Nanobody variants against a ChrB N-terminal domain-containing protein

The target is a ChrB N-terminal domain-containing protein from Actinomycetota, possibly represented here by a single domain. Its site spans two helical stretches, one largely basic and one largely acidic, and a nearby strand and loop.

Target sequence: MQLWLHRYVTSATVGREWVVLSHRLPREPSGPRTTVWRRLRRMGVASFGDGVVGLPADARTREELEWVAADVVAAGGRAGVWLARPVTAEHEQQLLAEMTAARAEEYLALAEAAEQAAGLAGDERTRELRRLRRELRAVTRRDFTSPPQRDDAERAVARLGRPAGGAGVEQARATTAGPA

Starting nanobody (VHH) sequence: QVQLQESGGGLVQAGGSLRLSCAASGRTLSVYDVGWYRQAPGKEREFVATISRYGSTNYADSVKGRFTISRDNAKNTVYLQMNSLKPEDTAVYYCAAALSILGDAPDFPEGYDYWGQGTQVTVSS

Computed backbone of the complex, before any changes:
């Protein structure tokens, strides 16, 4: 009797190693804690709890978490960087689901802001569009799962930025006056 | 966008109690960390209490044992029960929320994206 090999389908975005940072900073001063917190949030880390965070491993994410670890140690804390895999597929799916939910919320907020900005004109609209483009790039940079809300946000921001075909016709200004 | 509205502030005598509420609209708080902060005149905004999306809580040492933070996701509301109030608790109290990323709610104001307008709490001798 010949044993059948179990076929595994490998996804490029699922089943990879994770780079994991364990870290602890002194409670005071709060400055280093704030700086590390901002850095980790901007990277879109998954939380394992109790100062342990992770990202799908690649050259960029490994380097970034190694830099955070160095900063933690320089500030008088403790840090370790590991390559690891969740033991179960359920645990990995939970981490990815939490990362996906976070990005989806950020993309929804971007899409809503872009739709609201459609009512702006002139310099305000231009400034808001630049802000939204910057935020969209930042969210996309920390997006490892490409949730469908990404497309919605990209379309909403693109619509706000389209040149003045029919959509760019400037509204007449509200007139002032009339007798009191 | 998440909009936060605090309520429940007022004047109370020392030793008394107040319950603050932070009602959210626009988005459900169930994926957000929520914190309470306070600011007395001439002082920096100070951490009071925080509750993570998973219900884990943390408190400033000055309020531990007297204040309790809780959340009711069905009502989209977070509460701060303040017991045994002291004149030193007099401040404007702010609710703050941030999308939960790191699993623990931050105990510093820079960790929060959305803020309420604040509610005054005054504790008289």

All structures and outcomes here are computed predictions, not laboratory measurements. Residues are numbered sequentially along each chain, not by an antibody scheme. Each design changes the running best binder, initially the starting nanobody, and target residues are marked as such.

Design 1. F108S/G111R alters CDR3, where F108 rests on target T34 and W37 and G111 grazes target W37 and R41. Carrying both changes, the nanobody is probably a far weaker binder than the start. No reliable pose emerges. Lost aromatic packing or a new positive charge near target R41 could be responsible.

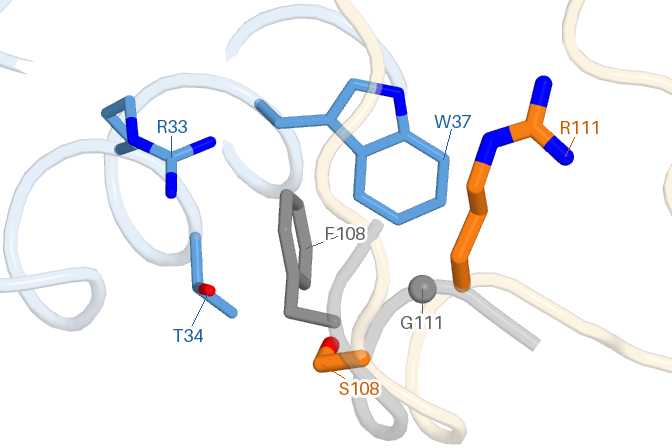
F108S/G111R near target R33, T34 and W37, with old side chains gray, new ones orange and target residues blue. Throughout, dashed lines are the polar contacts of just the one model drawn; the text counts only contacts that most of the models share.

Design 2. Y54W/E110Q replaces a CDR2 tyrosine hydrogen-bonded to target E98 and a CDR3 glutamate that brushes target T34, W37 and R38. With this pair, predicted affinity stays about where it was. W54 loses the hydrogen bond while Q110 packs against target R38, so a small loss and gain may cancel. Neither change is kept.

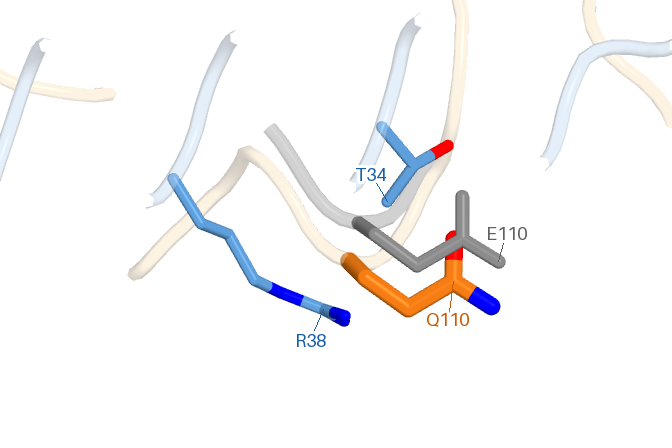
E110Q near target T34 and R38.

Design 3. G103H adds a side chain at a CDR3 position that only skims target S47. Following this change, the nanobody is predicted to bind more strongly and becomes the running best. H103 lies against target G49 and D50, probably covering surface that glycine leaves bare. Binder Y54 and I101 gain packing with target E98 and W37, respectively, while binder L102 loses it with target L40.

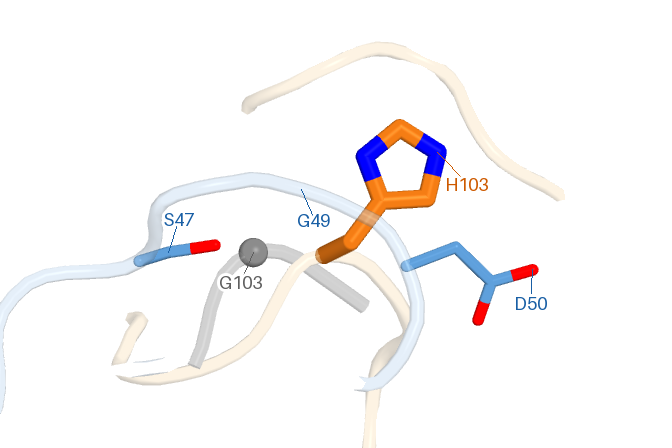
G103H near target S47, G49 and D50.

Design 4. H103D/G111A replaces that histidine and the glycine beside target W37 and R41. In the model, the pair seems inconsequential for binding, and it is not kept. D103 hydrogen-bonds to target S47 and the backbone of target D50, while A111 meets target W37 and makes a backbone hydrogen bond to target R41. Repulsion between D103 and target D50 may offset these gains.

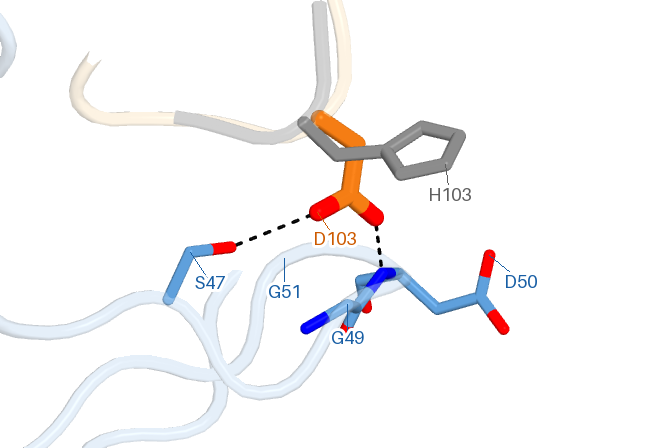
H103D near target S47, G49, D50 and G51.

Design 5. D104E lengthens an acidic CDR3 side chain close to the like charge of target D50. Carrying it, the nanobody probably binds much like the running best, which is retained. E104 stays near target D50, so any repulsion presumably persists.

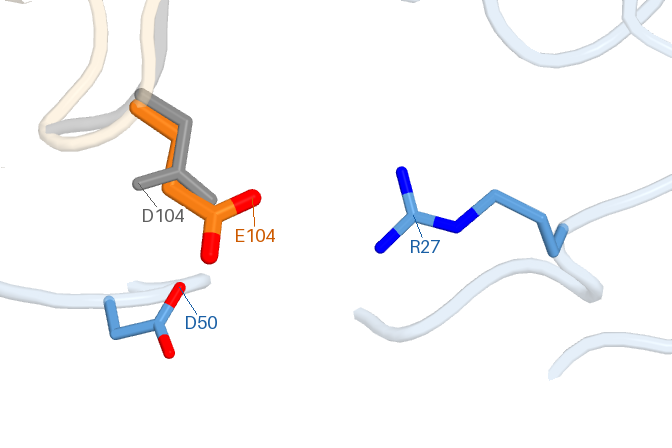
D104E near target R27 and D50.

Design 6. H103R replaces the histidine lying against target G49 and D50. With this change, predicted affinity falls sharply. R103 keeps its packing with target G49 but neither packs nor pairs with target D50, despite their opposite charges. Shape may matter more than charge here, with long, flexible arginine fitting poorly.

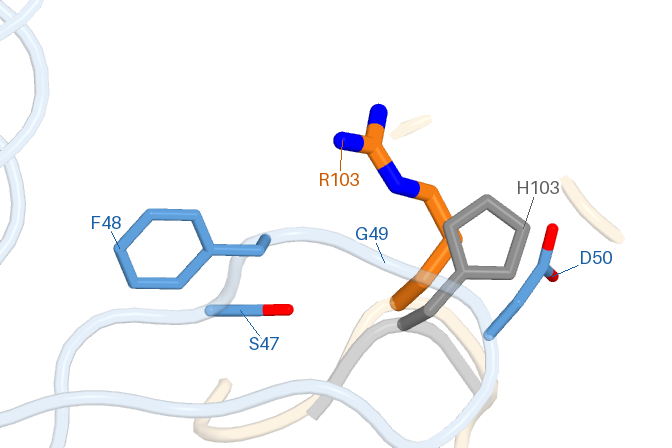
H103R near target S47, F48, G49 and D50.

Design 7. L99K/P106V changes two CDR3 residues: L99 sits against target A102, E105 and E106, and P106 against target W37. Following these changes, the nanobody is expected to bind far more weakly. It cannot be placed with confidence. Lysine may be a poor substitute for leucine's nonpolar packing even beside glutamates, or the loop may need proline's rigidity.

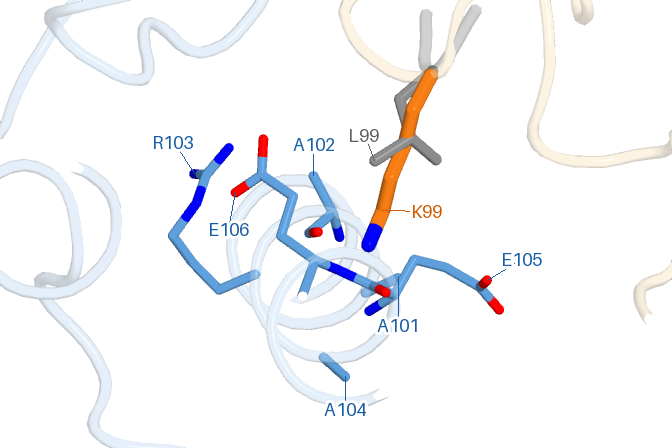
L99K near target A102, E105 and E106, with the variant laid onto the earlier design's pose.

Design 8. H103Q/F108Y alters the residues covering target G49 and D50 and target T34 and W37, respectively. Placed in the running best, the pair seems unfavorable to modelled binding. The pose shifts: Q103 hydrogen-bonds to target R24, Y108 leaves target W37 for target S30, R33 and T34, and polar bonds to target E98 and E112 disappear. The added hydroxyl may displace the ring, although neither change is isolated.

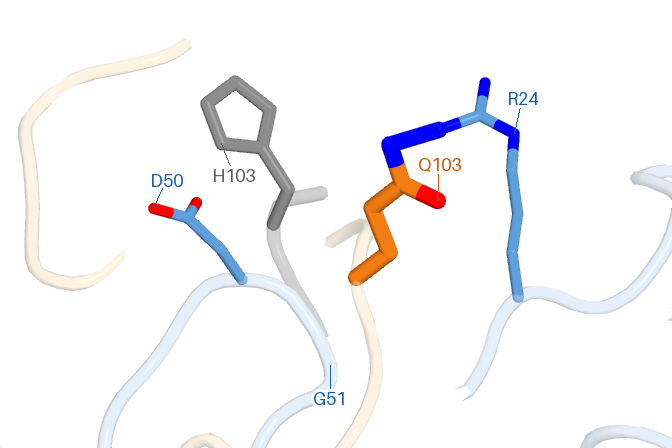
H103Q near target R24, D50 and G51, with the old binder laid onto the new pose.

Design 9. Y32F removes the hydroxyl from a CDR1 tyrosine hydrogen-bonded to target E105. Carrying this change, the nanobody is probably a far weaker binder than the running best. The model settles on no dependable pose. Because the ring is retained, the result suggests that the hydroxyl's bond to the carboxylate is an important anchor.

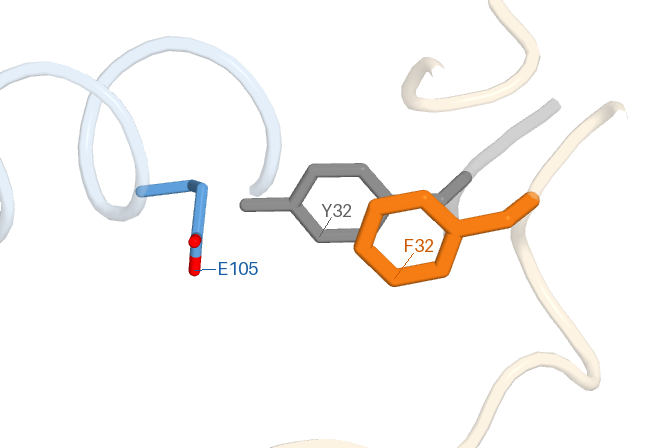
Y32F near target E105.

Design 10. Y54T/F108I replaces two aromatic residues, one bonded to and packed against target E98, the other resting on target T34 and W37. With this pair, computed affinity drops steeply. The pose is uncertain. The shorter, branched side chains may fail to reach their partners, but their separate effects are unknown.

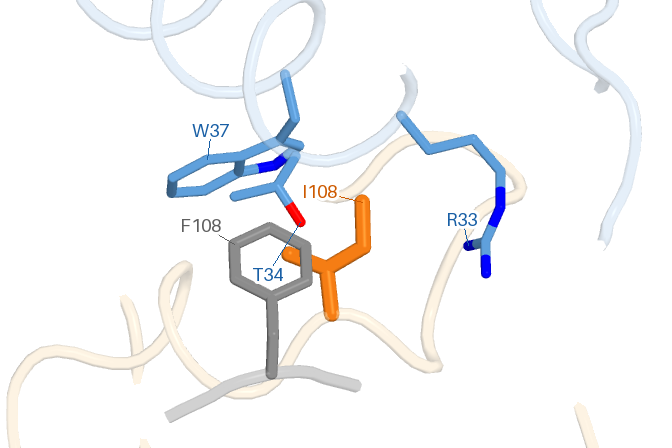
F108I near target R33, T34 and W37.

Design 11. V31H/N58Q/D104E spans all three CDRs: V31 grazes target E105, N58 has no consistent contact, and D104 is near target D50. Following these changes, the nanobody is predicted to bind more strongly, and all three enter the running best. H31 packs against target A101, Q58 brushes target R27, and E104 remains beside target D50. Since D104E alone makes little difference in design 5, the gain probably involves one or both of the others, perhaps through the new H31 contact.

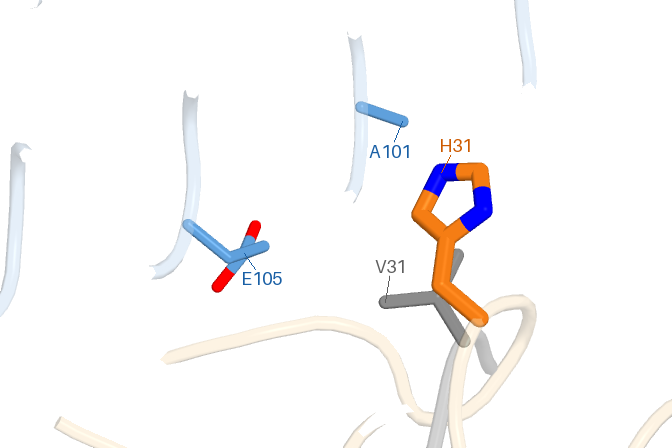
V31H near target A101 and E105.

Design 12. L102F enlarges a CDR3 residue that leans on target W37. In the model, this change seems highly unfavorable to binding. F102 reaches target L40, V45 and V53 as well, but binder Y32 loses its bond to target E105 and binder I101 its packing with target W37. The larger ring may fit only at the expense of more valuable contacts.

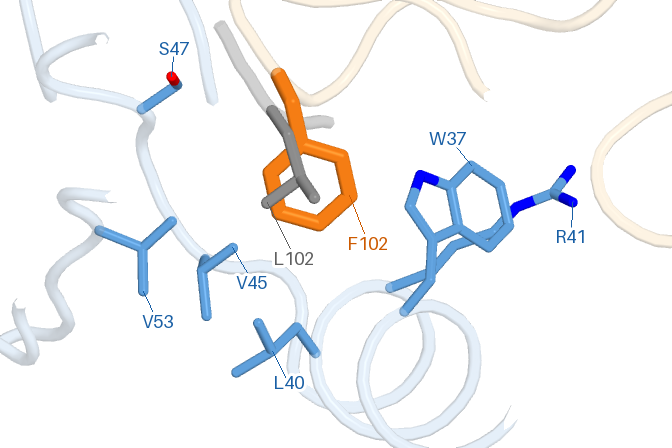
L102F near target W37, L40, V45 and V53.

Design 13. Y54F/E104F changes Y54, which now rests on target S47 while bonding to target E98, and E104, beside target D50. Carrying both, the nanobody is predicted to be a far weaker binder. In a shifted pose, F54 lies on target G49 and D50 and F104 on target R33, and the bonds to target E112 are lost. The missing hydroxyl or the added hydrophobic ring may draw the binder out of position.

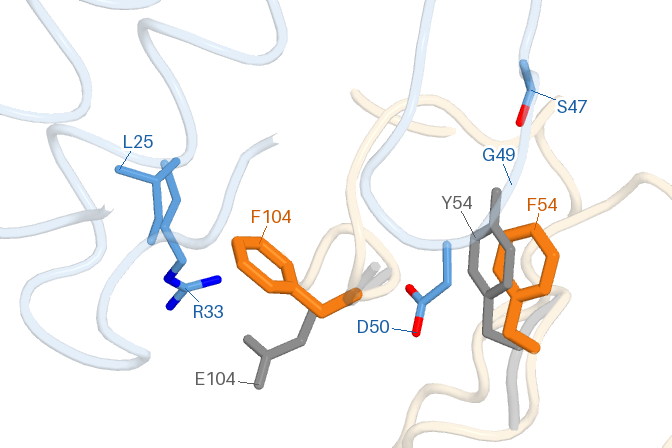
Y54F/E104F near target R33, S47, G49 and D50, with the old binder laid onto the new pose.

Design 14. G111A/D113S replaces the glycine that skims target W37 and a CDR3 aspartate salt-bridged to target R41. With this pair, predicted affinity rises, and the design becomes the running best. A111 packs against target W37, while S113 has no lasting contact, so the salt bridge appears dispensable here. The alanine methyl may help, but G111A brings no net gain alongside H103D in design 4, and neither change is tested alone.

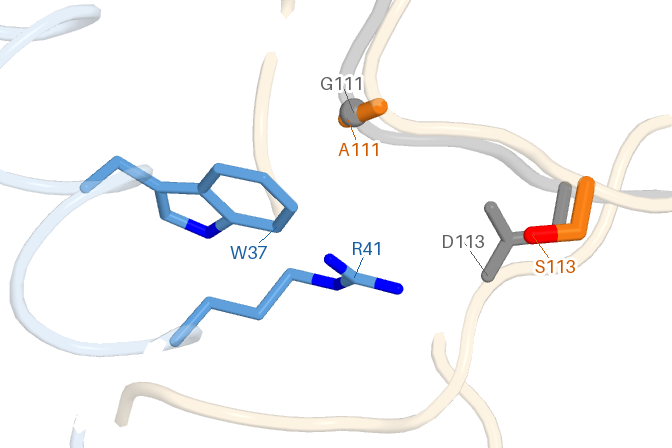
G111A/D113S near target W37 and R41.

Design 15. L102Y/H103L/E104P rewrites three consecutive residues: L102 on target W37, H103 on target G49 and D50, and E104 near target D50. Following these changes, the nanobody is expected to bind far more weakly. The pose moves, with Y102 adding target L40 and V53, L103 forming a backbone hydrogen bond with target G51, and P104 grazing target D50. Binder H31 and Y32 lose packing, so extra bulk at position 102 may again disturb CDR1, although the other changes could contribute.

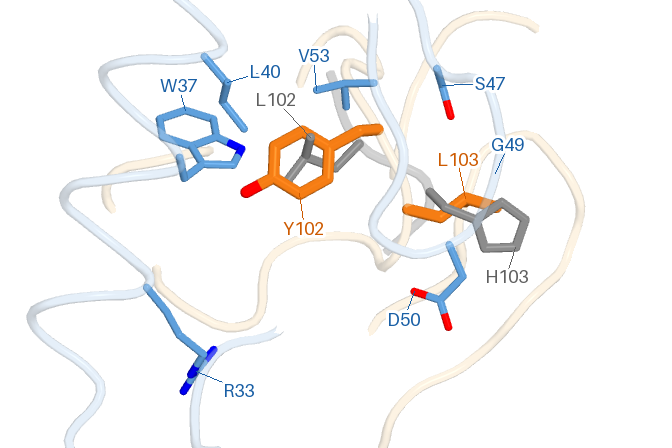
L102Y/H103L near target W37, L40, G49, D50 and V53.

Design 16. Y54R/F108L/Y114L replaces three aromatic residues: Y54 on target S47 and E98, F108 on target T34 and W37, and Y114, in faint contact with target A109. Together they seem highly unfavorable to predicted binding. No trustworthy pose is available to explain this, but the result agrees with the other designs that replace F108.

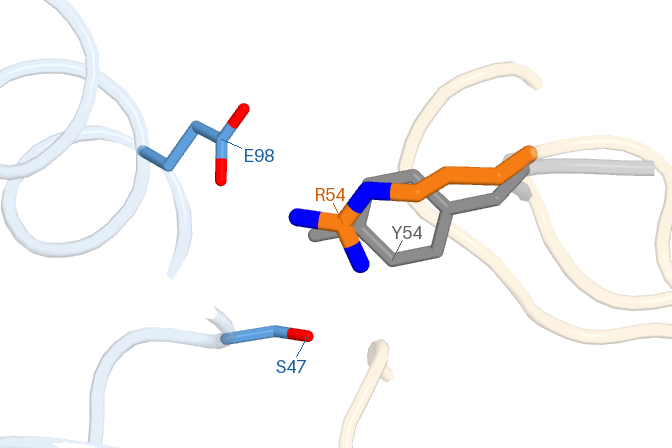
Y54R near target S47 and E98, with the variant laid onto the earlier design's pose.

Design 17. R27N/Y32A shortens two CDR1 side chains. Binder R27 forms salt bridges with target E105 and E112 and lies on target L108, while Y32 bonds to and packs against target E105. Carrying this pair, the nanobody is probably a far weaker binder than the running best. It adopts a different pose in which neither new residue holds a contact, suggesting that CDR1 helps fix its orientation on the acidic helix.

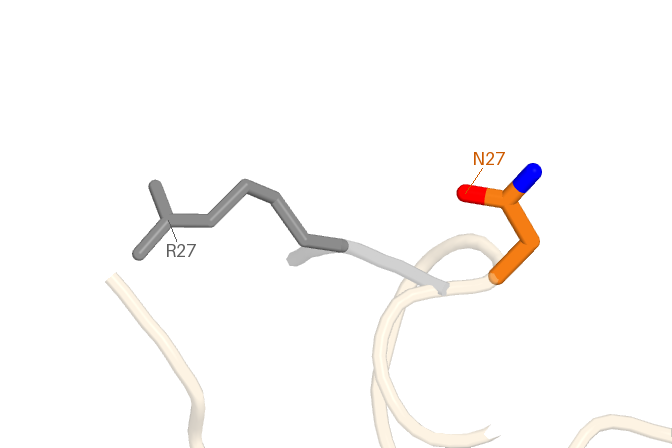
R27N, with the old binder laid onto the new pose and no target residue close enough to be drawn.

Design 18. Y32H/R53Q/A111T changes the tyrosine bonded to target E105, a CDR2 arginine that brushes target E98, and the alanine against target W37. With these changes, predicted affinity falls sharply. The pose is too uncertain to show why. Histidine may not reproduce tyrosine's hydrogen bond, or threonine may crowd target W37.

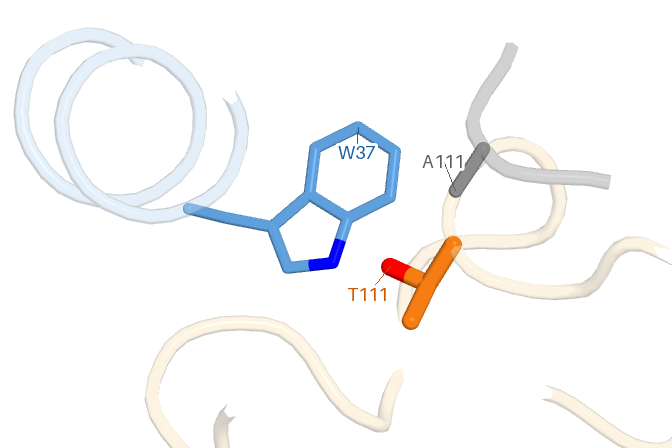
A111T near target W37.

The best design overall is design 14, which carries V31H/N58Q/G103H/D104E/G111A/D113S relative to the start. Its interface is modelled with confidence, and it is predicted to bind far more strongly than the starting nanobody.

Final sequence: QVQLQESGGGLVQAGGSLRLSCAASGRTLSHYDVGWYRQAPGKEREFVATISRYGSTQYADSVKGRFTISRDNAKNTVYLQMNSLKPEDTAVYYCAAALSILHEAPDFPEAYSYWGQGTQVTVSS

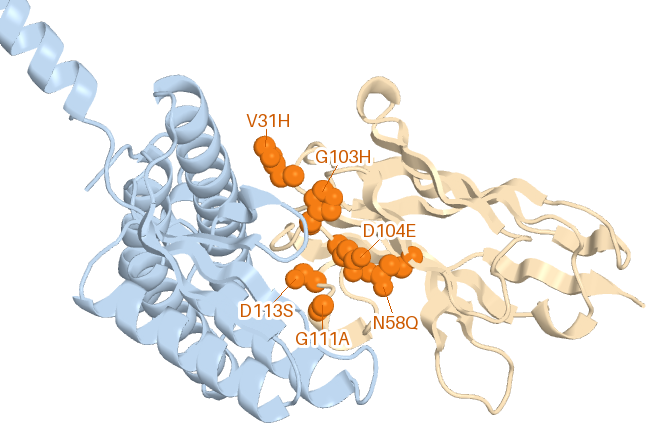
The whole final complex, with the target pale blue, the binder pale orange and side chains that differ from the start as orange spheres.

The predictions favor a binder that surrounds target W37 with nonpolar CDR3 side chains: I101, L102, P106, F108 and the small A111. Nearby, binder D107 pairs with target R33, and histidine at position 103 covers target G49 and D50 better than glycine or arginine does. Along the acidic helix, they favor binder Y32 with its hydroxyl on target E105. The best design also has R27 bridging target E105 and E112, Y54 bonded to target E98, and packing from binder H31 and L99, although these contributions are not isolated.

The predictions argue against removing the Y32 hydroxyl, placing arginine at binder position 103, or placing an aromatic ring at position 102. Every design that replaces F108 also fares worse, though always with other changes present. Overall, they favor added contacts only when both the packing around target W37 and the CDR1 hold on the acidic helix are preserved.